Scientist: A glutamate sits amid the helices of this site, with three nanobody side chains gathered around it. The target is a DUF86 domain-containing protein from Methanosarcinales: MEIDQDVIESKLDIIERNLEFLDEFEYTDSEEFLGSYRGVQAAKYSLLEITECCIDIASHIIAVKSMGRAEEYRGMFHLLGEKGVIEKDLAERLGDLAGFRNLLVHRYGDVDNAVVLEMIQSELADVVEFERAVVRFVDRGQ

The starting nanobody is: QVQLVESGGGLVQAEGSLRLSCLVSGDISDVLRMGWYRQAPGKQREFVARIYLSLPNKYADSVRGRFTISKDNSKKTLYLQMGSLQPEDTAVYYCRLLDRGSYWGQGTQVTVSS

Modelled complex:
């Protein structure tokens, strides 16, 4: 079975749009970020969309390539690491991102917004590396 | 701190051809996304063509079959080969590089006369 490139591209476009938005917070200090309710809410939603797209891409690859089953989102990235789609250390860090997505979905009001800013400023490079690995996998494995 | 400089625009008759170039100040071999956009007078900027590293190139429906996007990593240059040009292709054409950040060129004018 072949990976649906339109599905991949659609998810990449959503990630791109949200990463562009989050770039405005790259140099924002904690006090400025925490003092902007609109900024915090928008940032949390953008992180959620990015993370969901990463999960959707992983789910699509796993299903189409019959890579097995994962019990939870963290297991999906672990499986991609085991199958050589992404580096294993990247798989671990993306599993941490999936954990943060679960926090956003289930404990939204309890999320430490300083951690949200930290994720924006230090962890989004992993998303770009995931996208790059996916694009290369699609090219090689088709 | 990435700089993009477009060139190759100009006046051309309908059915003519032009090749646009976008010189990038840094390495482009691993850039995830590069593309061309255009803005006609009084209209919103719109997508024209995009390269996703190694995925198939993507084109707007209005230019599919007439335009070809490509890049030369050694020259750090993105290209847009435009054929079968029509008056409705008249616009300022912008080069875009999107990776961790978003960078735009200043644009180059393309005018297609009937």
């Amino acid at each position: 079975m072949e990976i649906d490139q339109d599905v991949i591209e659609s998810k990449l476009d959503i990630i791109e749009r949200n990463l562009e938005f989050l770039d405005e917070f790259e140099y924002t200090d904690s006090e400025e970020f925490l003092g902007s309710y609109r900024g915090v809410q928008a940032a949390k939603y953008s992180l959620l969309e990015i993370t969901e797209c990463c999960i959707d891409i992983a789910s699509h690859i796993i299903a189409v390539k019959s890579m097995g089953r994962a019990e939870e989102y963290r297991g999906m990235f672990h499986l991609l690491g085991e199958k050589g789609v992404i580096e294993k250390d990247l798989a671990e860090r993306l599993g941490d991102l999936a954990g943060f997505r679960n926090l956003l979905v289930h404990r939204y009001g309890d999320v430490d917004n300083a951690v949200v800013l930290e994720m924006i400023q230090s962890e989004l490079a992993d998303v770009v590396e995931f996208e790059r690995a996916v694009v290369r996998f699609v090219d090689r494995g088709q | 701190q990435v700089q993009l400089v477009e060139s190759g625009g100009g006046l051309v008759q309908a059915e003519g051809s032009l090749r646009l170039s976008c010189l990038v100040s840094g390495d482009i071999s691993d850039v995830l996304r590069m593309g061309w956009y255009r803005q006609a007078p009084g209209k919103q900027r719109e997508f024209v063509a995009r390269i996703y590293l190694s995925l198939p190139n993507k084109y707007a429906d209005s230019v599919r079959g007439r335009f070809t996007i490509s890049k030369d990593n050694s020259k750090k240059t993105l290209y847009l080969q435009m054929g079968s040009l029509q008056p409705e292709d008249t616009a300022v054409y912008y080069c875009r590089l999107l990776d961790r950040g978003s960078y735009w060129g200043q644009g180059t004018q393309v005018t297609v006369s009937s």

Colleague: That is the target's Glu16. Numbering runs sequentially along each chain, without an antibody scheme. Mutations are always in the binder, and the partners they touch belong to the target. Every structure here, and every verdict on binding, comes from computation rather than measurement.

Scientist: Take leucine 32 to proline in CDR1, with proline 56 to glycine in CDR2. Leu32 rests against Glu131 and Val135, while Pro56 grazes Gln5 and Glu9. How does engagement change?

Colleague: It is predicted to weaken, and no reliable pose emerges. Both mutations alter backbone flexibility, so either could disturb a loop. The starting design remains the incumbent.

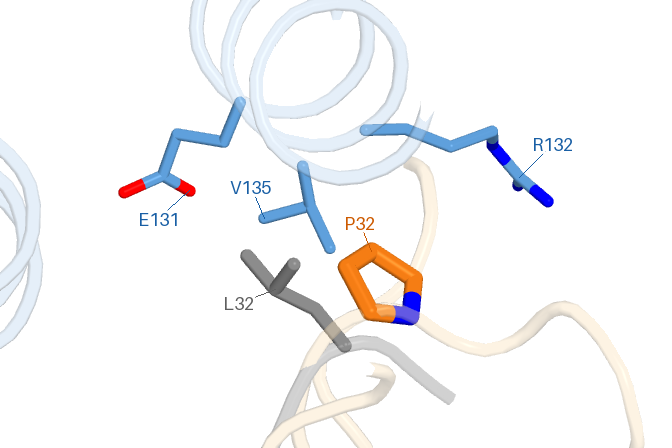
Leucine 32 to proline near target Glu131, Arg132 and Val135, with the old side chain gray, the new one orange and target residues blue. Throughout, dashed lines are the polar contacts of just the one model drawn; the discussion ignores those that don't recur across predictions.

Scientist: In CDR3, Ser102 just brushes Asp23. What is the net effect of serine 102 to arginine?

Colleague: A large predicted gain, making this the incumbent. Arg102 forms a salt bridge with Asp23 and lies against Leu19, so its charged tip and long stem both seem useful. The binder's Arg45 and Arg50 also gain salt bridges, to Glu20 and Glu9, although some other contacts go.

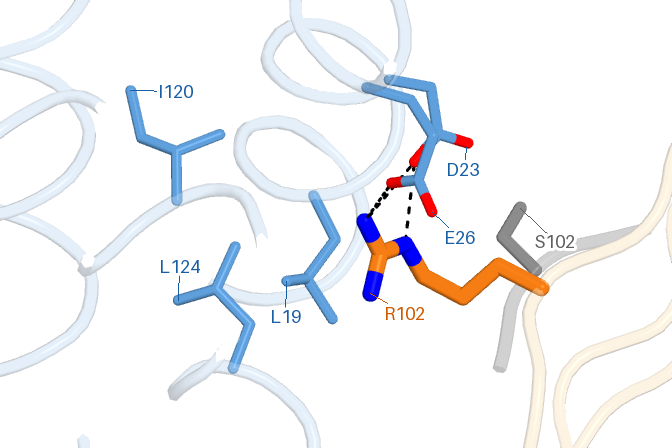
Serine 102 to arginine near target Leu19, Asp23 and Glu26, with the old binder laid onto the new pose.

Scientist: Before I order leucine 55 to arginine with arginine 102 to threonine, does it hurt? Leu55 touches Gln5 and Glu9, and Arg102 holds Leu19 and Asp23.

Colleague: Yes, predicted binding suffers, so the incumbent stays. Arg55 reaches Leu12 and pairs with Asp13, while Thr102 hydrogen-bonds to Asp23. The pose shifts, and the salt bridges to Glu9, Glu20 and Asp23 disappear, which may outweigh the new ones.

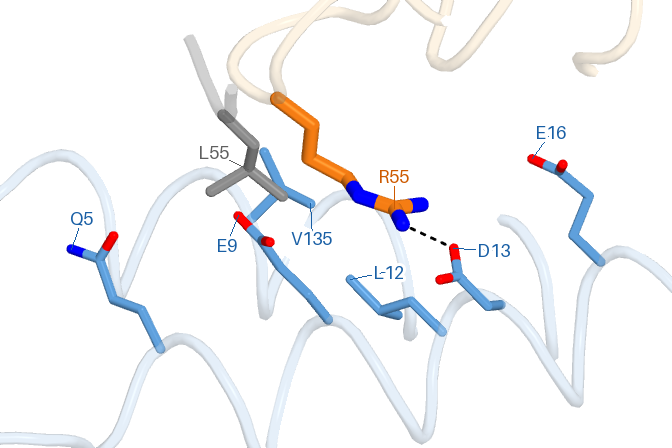
Leucine 55 to arginine near target Gln5, Glu9, Leu12 and Asp13.

Scientist: Ser54 in CDR2 hydrogen-bonds to Asp139. If we make serine 54 to leucine, do we lose affinity?

Colleague: Yes, predicted affinity falls sharply, and we keep the incumbent. Leucine cannot make that bond, but without a trustworthy pose the cause is uncertain.

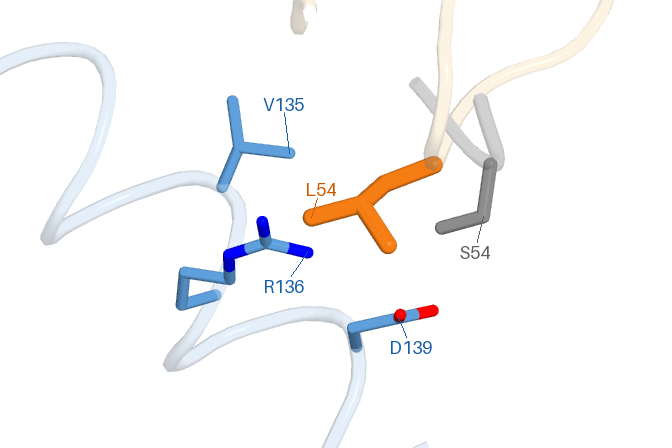
Serine 54 to leucine near target Val135, Arg136 and Asp139, with the variant laid onto the earlier pose.

Scientist: Does the binder attach better after arginine 33 to serine and arginine 50 to threonine? Both arginines pair with Asp13. Arg33 also leans on Glu16, and Arg50 pairs with Glu9.

Colleague: No, it is predicted to attach less well, so neither is kept. Ser33 hardly reaches Glu16, and Thr50 has no lasting partner. Removing two positive charges from this acidic patch probably costs binding, though their shares are unknown.

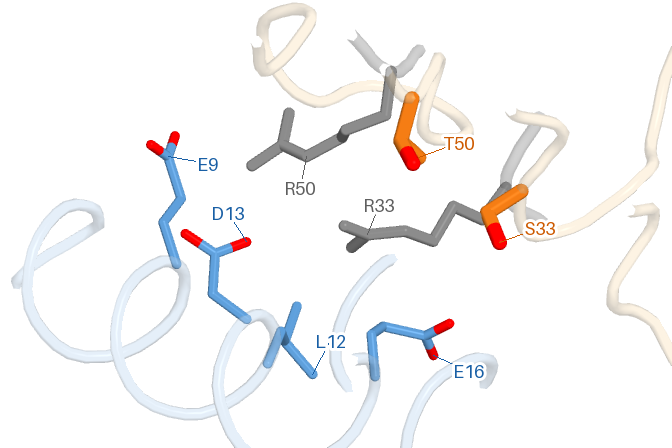
Arginine 33 to serine and arginine 50 to threonine near target Glu9, Asp13 and Glu16.

Scientist: Is serine 54 to tyrosine with leucine 55 to arginine a better binder than the incumbent? The old residues meet Asp139, and Gln5 and Glu9, respectively.

Colleague: No, it is predicted to be far poorer, and the incumbent stands. The complex has no dependable pose, so contacts offer no explanation.

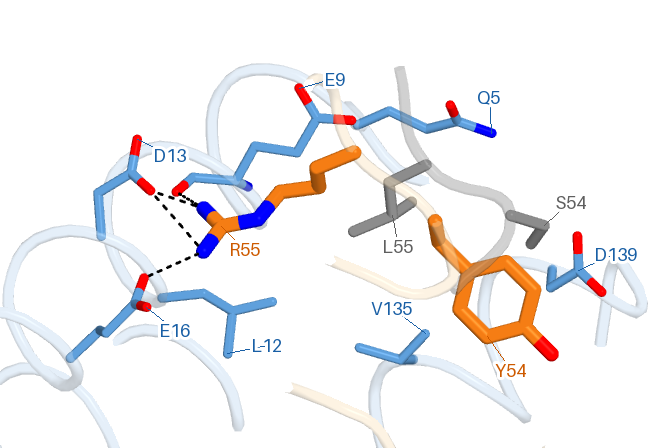
Serine 54 to tyrosine and leucine 55 to arginine near target Gln5, Glu9 and Asp139.

Scientist: How does engagement respond to arginine 33 to tyrosine together with serine 54 to leucine? Arg33 contacts Asp13 and Glu16, and Ser54 bonds to Asp139.

Colleague: It strengthens in the prediction, and both mutations enter the incumbent. Tyr33 lies against Glu16, and Leu54 against Val135 and Asp139. The same leucine fares badly alone, so its value evidently depends on position 33. Perhaps tyrosine lets the binder settle where leucine fits.

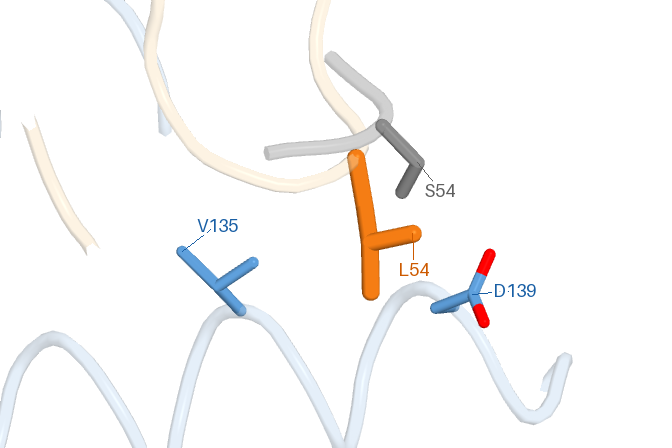
Serine 54 to leucine near target Val135 and Asp139.

Scientist: Arg102 now touches Leu19 and Leu124 and pairs with Asp23 and Glu26. What is the net effect of arginine 102 to methionine?

Colleague: A net loss in computed binding, so arginine stays. Methionine keeps both leucines and adds Val128, but cannot form salt bridges. Hydrophobic contact apparently does not make up for the charge.

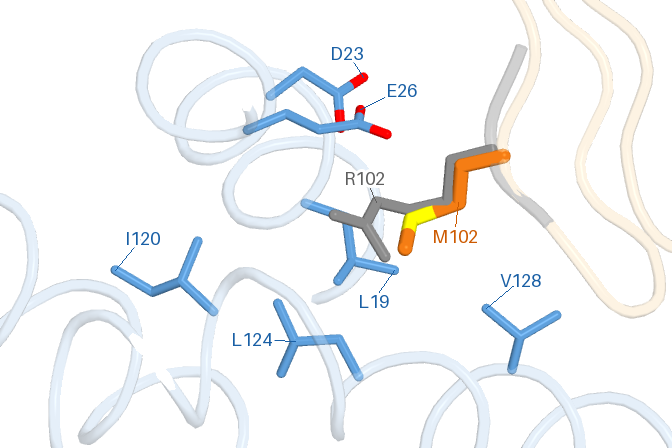
Arginine 102 to methionine near target Leu19, Asp23, Glu26, Leu124 and Val128.

Scientist: In CDR2, Tyr52 rests on Leu12 and bonds to its backbone, while Leu55 touches Gln5 and Glu9. Would tyrosine 52 to tryptophan with leucine 55 to phenylalanine hurt?

Colleague: No, it is predicted to help, and becomes the incumbent. Trp52 covers Leu12, Asp13 and Glu16 and hydrogen-bonds to Asp13. Phe55 spans Gln5, Ile8, Glu9 and Leu12. The larger rings probably bury more of this helix, though the credit belongs to the pair.

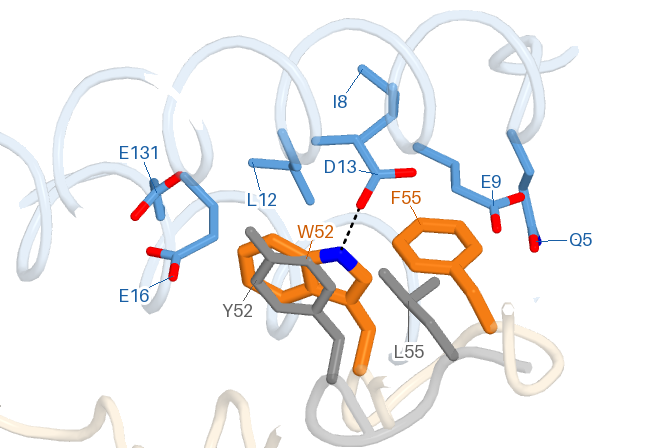
Tyrosine 52 to tryptophan and leucine 55 to phenylalanine near target Gln5, Ile8, Glu9, Leu12, Asp13 and Glu16.

Scientist: With those rings covering that stretch from Gln5 to Glu16, do we lose affinity through tryptophan 52 to tyrosine and phenylalanine 55 to arginine?

Colleague: Yes, predicted affinity drops steeply, and both rings stay. Tyr52 bonds to Glu16, while Arg55 touches Leu12 and pairs with Glu9 and Asp13. Those salt bridges seem a poor exchange for broad aromatic cover.

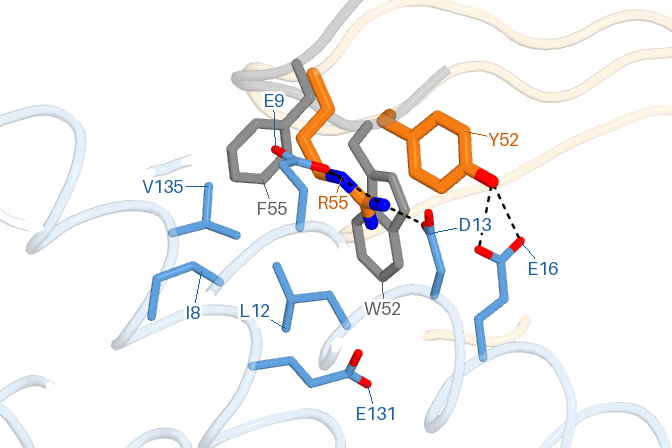
Tryptophan 52 to tyrosine and phenylalanine 55 to arginine near target Ile8, Glu9, Leu12, Asp13 and Glu16.

Scientist: Does it attach better with tryptophan 52 to tyrosine and arginine 102 to serine? Trp52 covers Leu12, Asp13 and Glu16. Arg102 contacts Leu19, Leu124, Val128, Asp23 and Glu26.

Colleague: No, modelled attachment is weaker, so the incumbent holds. Tyr52 keeps Leu12 and bonds to Glu131, and Ser102 retains only a hydrogen bond to Asp23. Both positions cover less surface, and either could contribute.

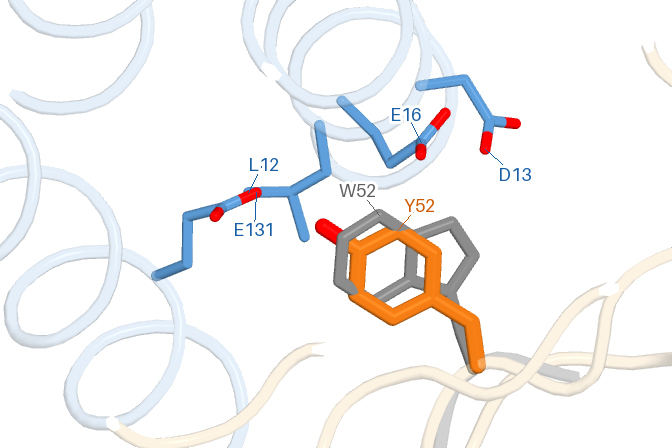
Tryptophan 52 to tyrosine near target Leu12, Asp13, Glu16 and Glu131.

Scientist: Leu32 sits against Glu131, Arg132 and Val135, and Leu98 in CDR3 against Glu16. Does leucine 32 to tyrosine with leucine 98 to arginine beat the incumbent?

Colleague: No, it is a much poorer binder by prediction, and both leucines remain. Tyr32 bonds to Glu131 and the Val128 backbone but leaves Val135. Arg98 pairs with Glu16 and Glu131. The added bulk may displace neighbours, since the binder's Asp30 loses its backbone bond to Arg132, and Trp52 loses packing against Asp13 and Glu16.

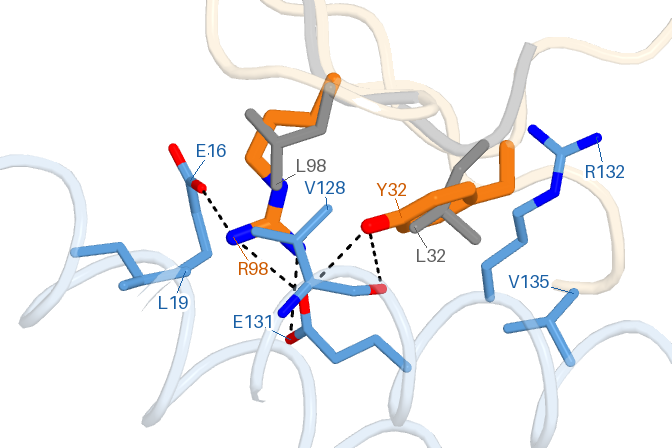
Leucine 32 to tyrosine and leucine 98 to arginine near target Glu16, Val128, Glu131, Arg132 and Val135.

Scientist: How would leucine 54 to tryptophan with phenylalanine 55 to arginine change engagement? Leu54 touches Val135, Val138 and Asp139, and Phe55 touches Gln5, Ile8, Glu9 and Leu12.

Colleague: It weakens greatly in the prediction, leaving the incumbent in place. Trp54 trades Val138 for Arg136. Arg55 bonds to Gln5 and pairs with Asp6 and Glu9, but leaves Ile8 and Leu12. Lost hydrophobic contact is a plausible cause.

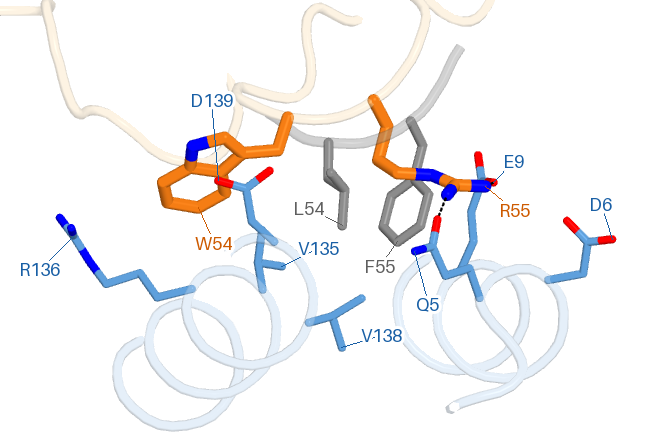
Leucine 54 to tryptophan and phenylalanine 55 to arginine near target Gln5, Asp6, Glu9, Val135, Arg136 and Asp139.

Scientist: Arg96 in CDR3 lies along Glu16 and Glu20 and pairs with Glu16 and Asp23. What is the net effect of arginine 96 to threonine?

Colleague: A predicted loss, so Arg96 stays. Threonine makes no stable contact, probably being too short, and it carries no charge. The binder's Arg102 picks up Glu16 and Glu20, apparently without compensating.

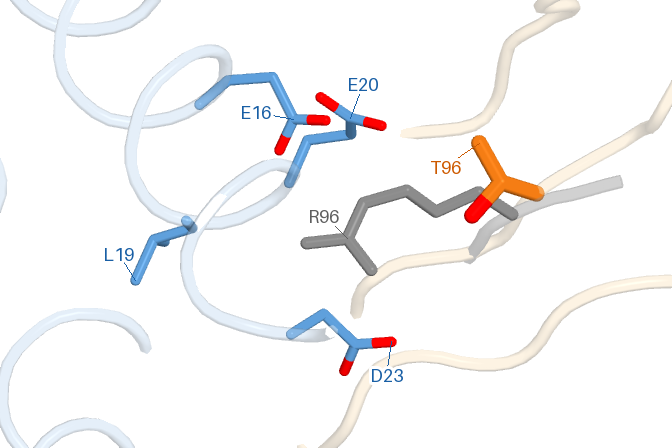
Arginine 96 to threonine near target Glu16, Glu20 and Asp23.

Scientist: Leu98 rests against Glu16. Before I order leucine 98 to valine, does it hurt?

Colleague: No, it is predicted to be essentially neutral, and the incumbent is retained. Val98 touches Val128 instead, and a few contacts elsewhere lapse. The position seems to tolerate either aliphatic residue.

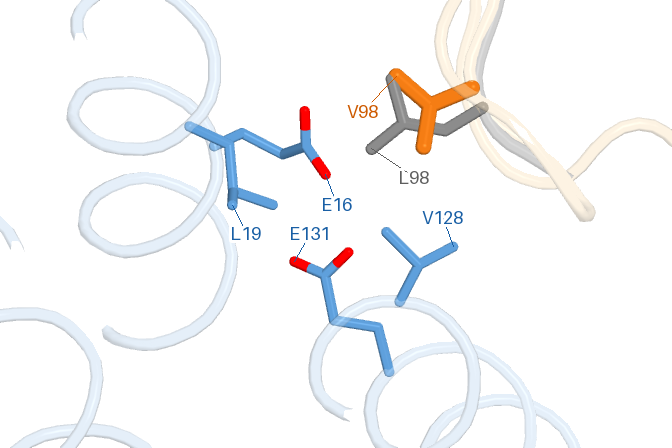
Leucine 98 to valine near target Glu16 and Val128.

Scientist: Which design comes out best overall?

Colleague: The one carrying Tyr33, Trp52, Leu54, Phe55 and Arg102. It has a confidently modelled interface and far better predicted binding than the start. Its sequence is: QVQLVESGGGLVQAEGSLRLSCLVSGDISDVLYMGWYRQAPGKQREFVARIWLLFPNKYADSVRGRFTISKDNSKKTLYLQMGSLQPEDTAVYYCRLLDRGRYWGQGTQVTVSS

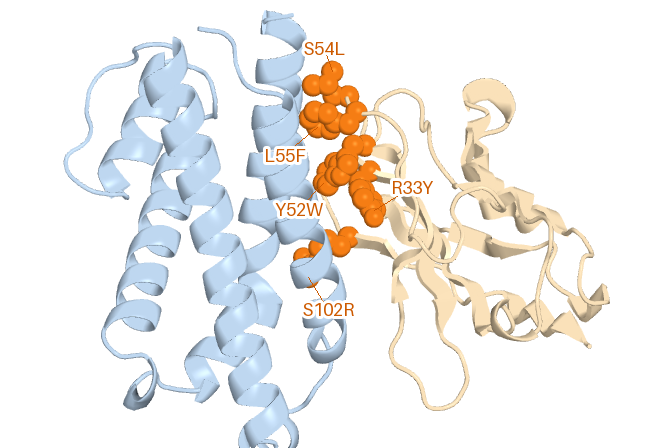
The final complex, with the target pale blue, the binder pale orange and side chains that differ from the start as orange spheres.

Scientist: So what does this target want from a binder?

Colleague: The predictions favor long, positive side chains facing its acids: Arg102 at Asp23 and Glu26, and Arg96 at Glu16 and Asp23. The binder's Arg50 and Lys58 pair with Asp13, and its framework Arg45 with Glu20, though none of those three is tested alone.

They also favor hydrophobic cover, with Trp52 and Phe55 over the helix around Leu12, and Leu32 and Leu54 around Val135. Leu54 is favored only in designs that also have Tyr33 against Glu16. Position 98 accepts leucine or valine.

Avoid short or uncharged replacements at 96 and 102, and be wary of large rings at 54 or of replacing Leu32, though those two warnings rest on paired mutations. Nor does every nearby acid call for an arginine. Each design with one at 55 or 98, always alongside another mutation, is predicted to bind worse, even where new salt bridges form.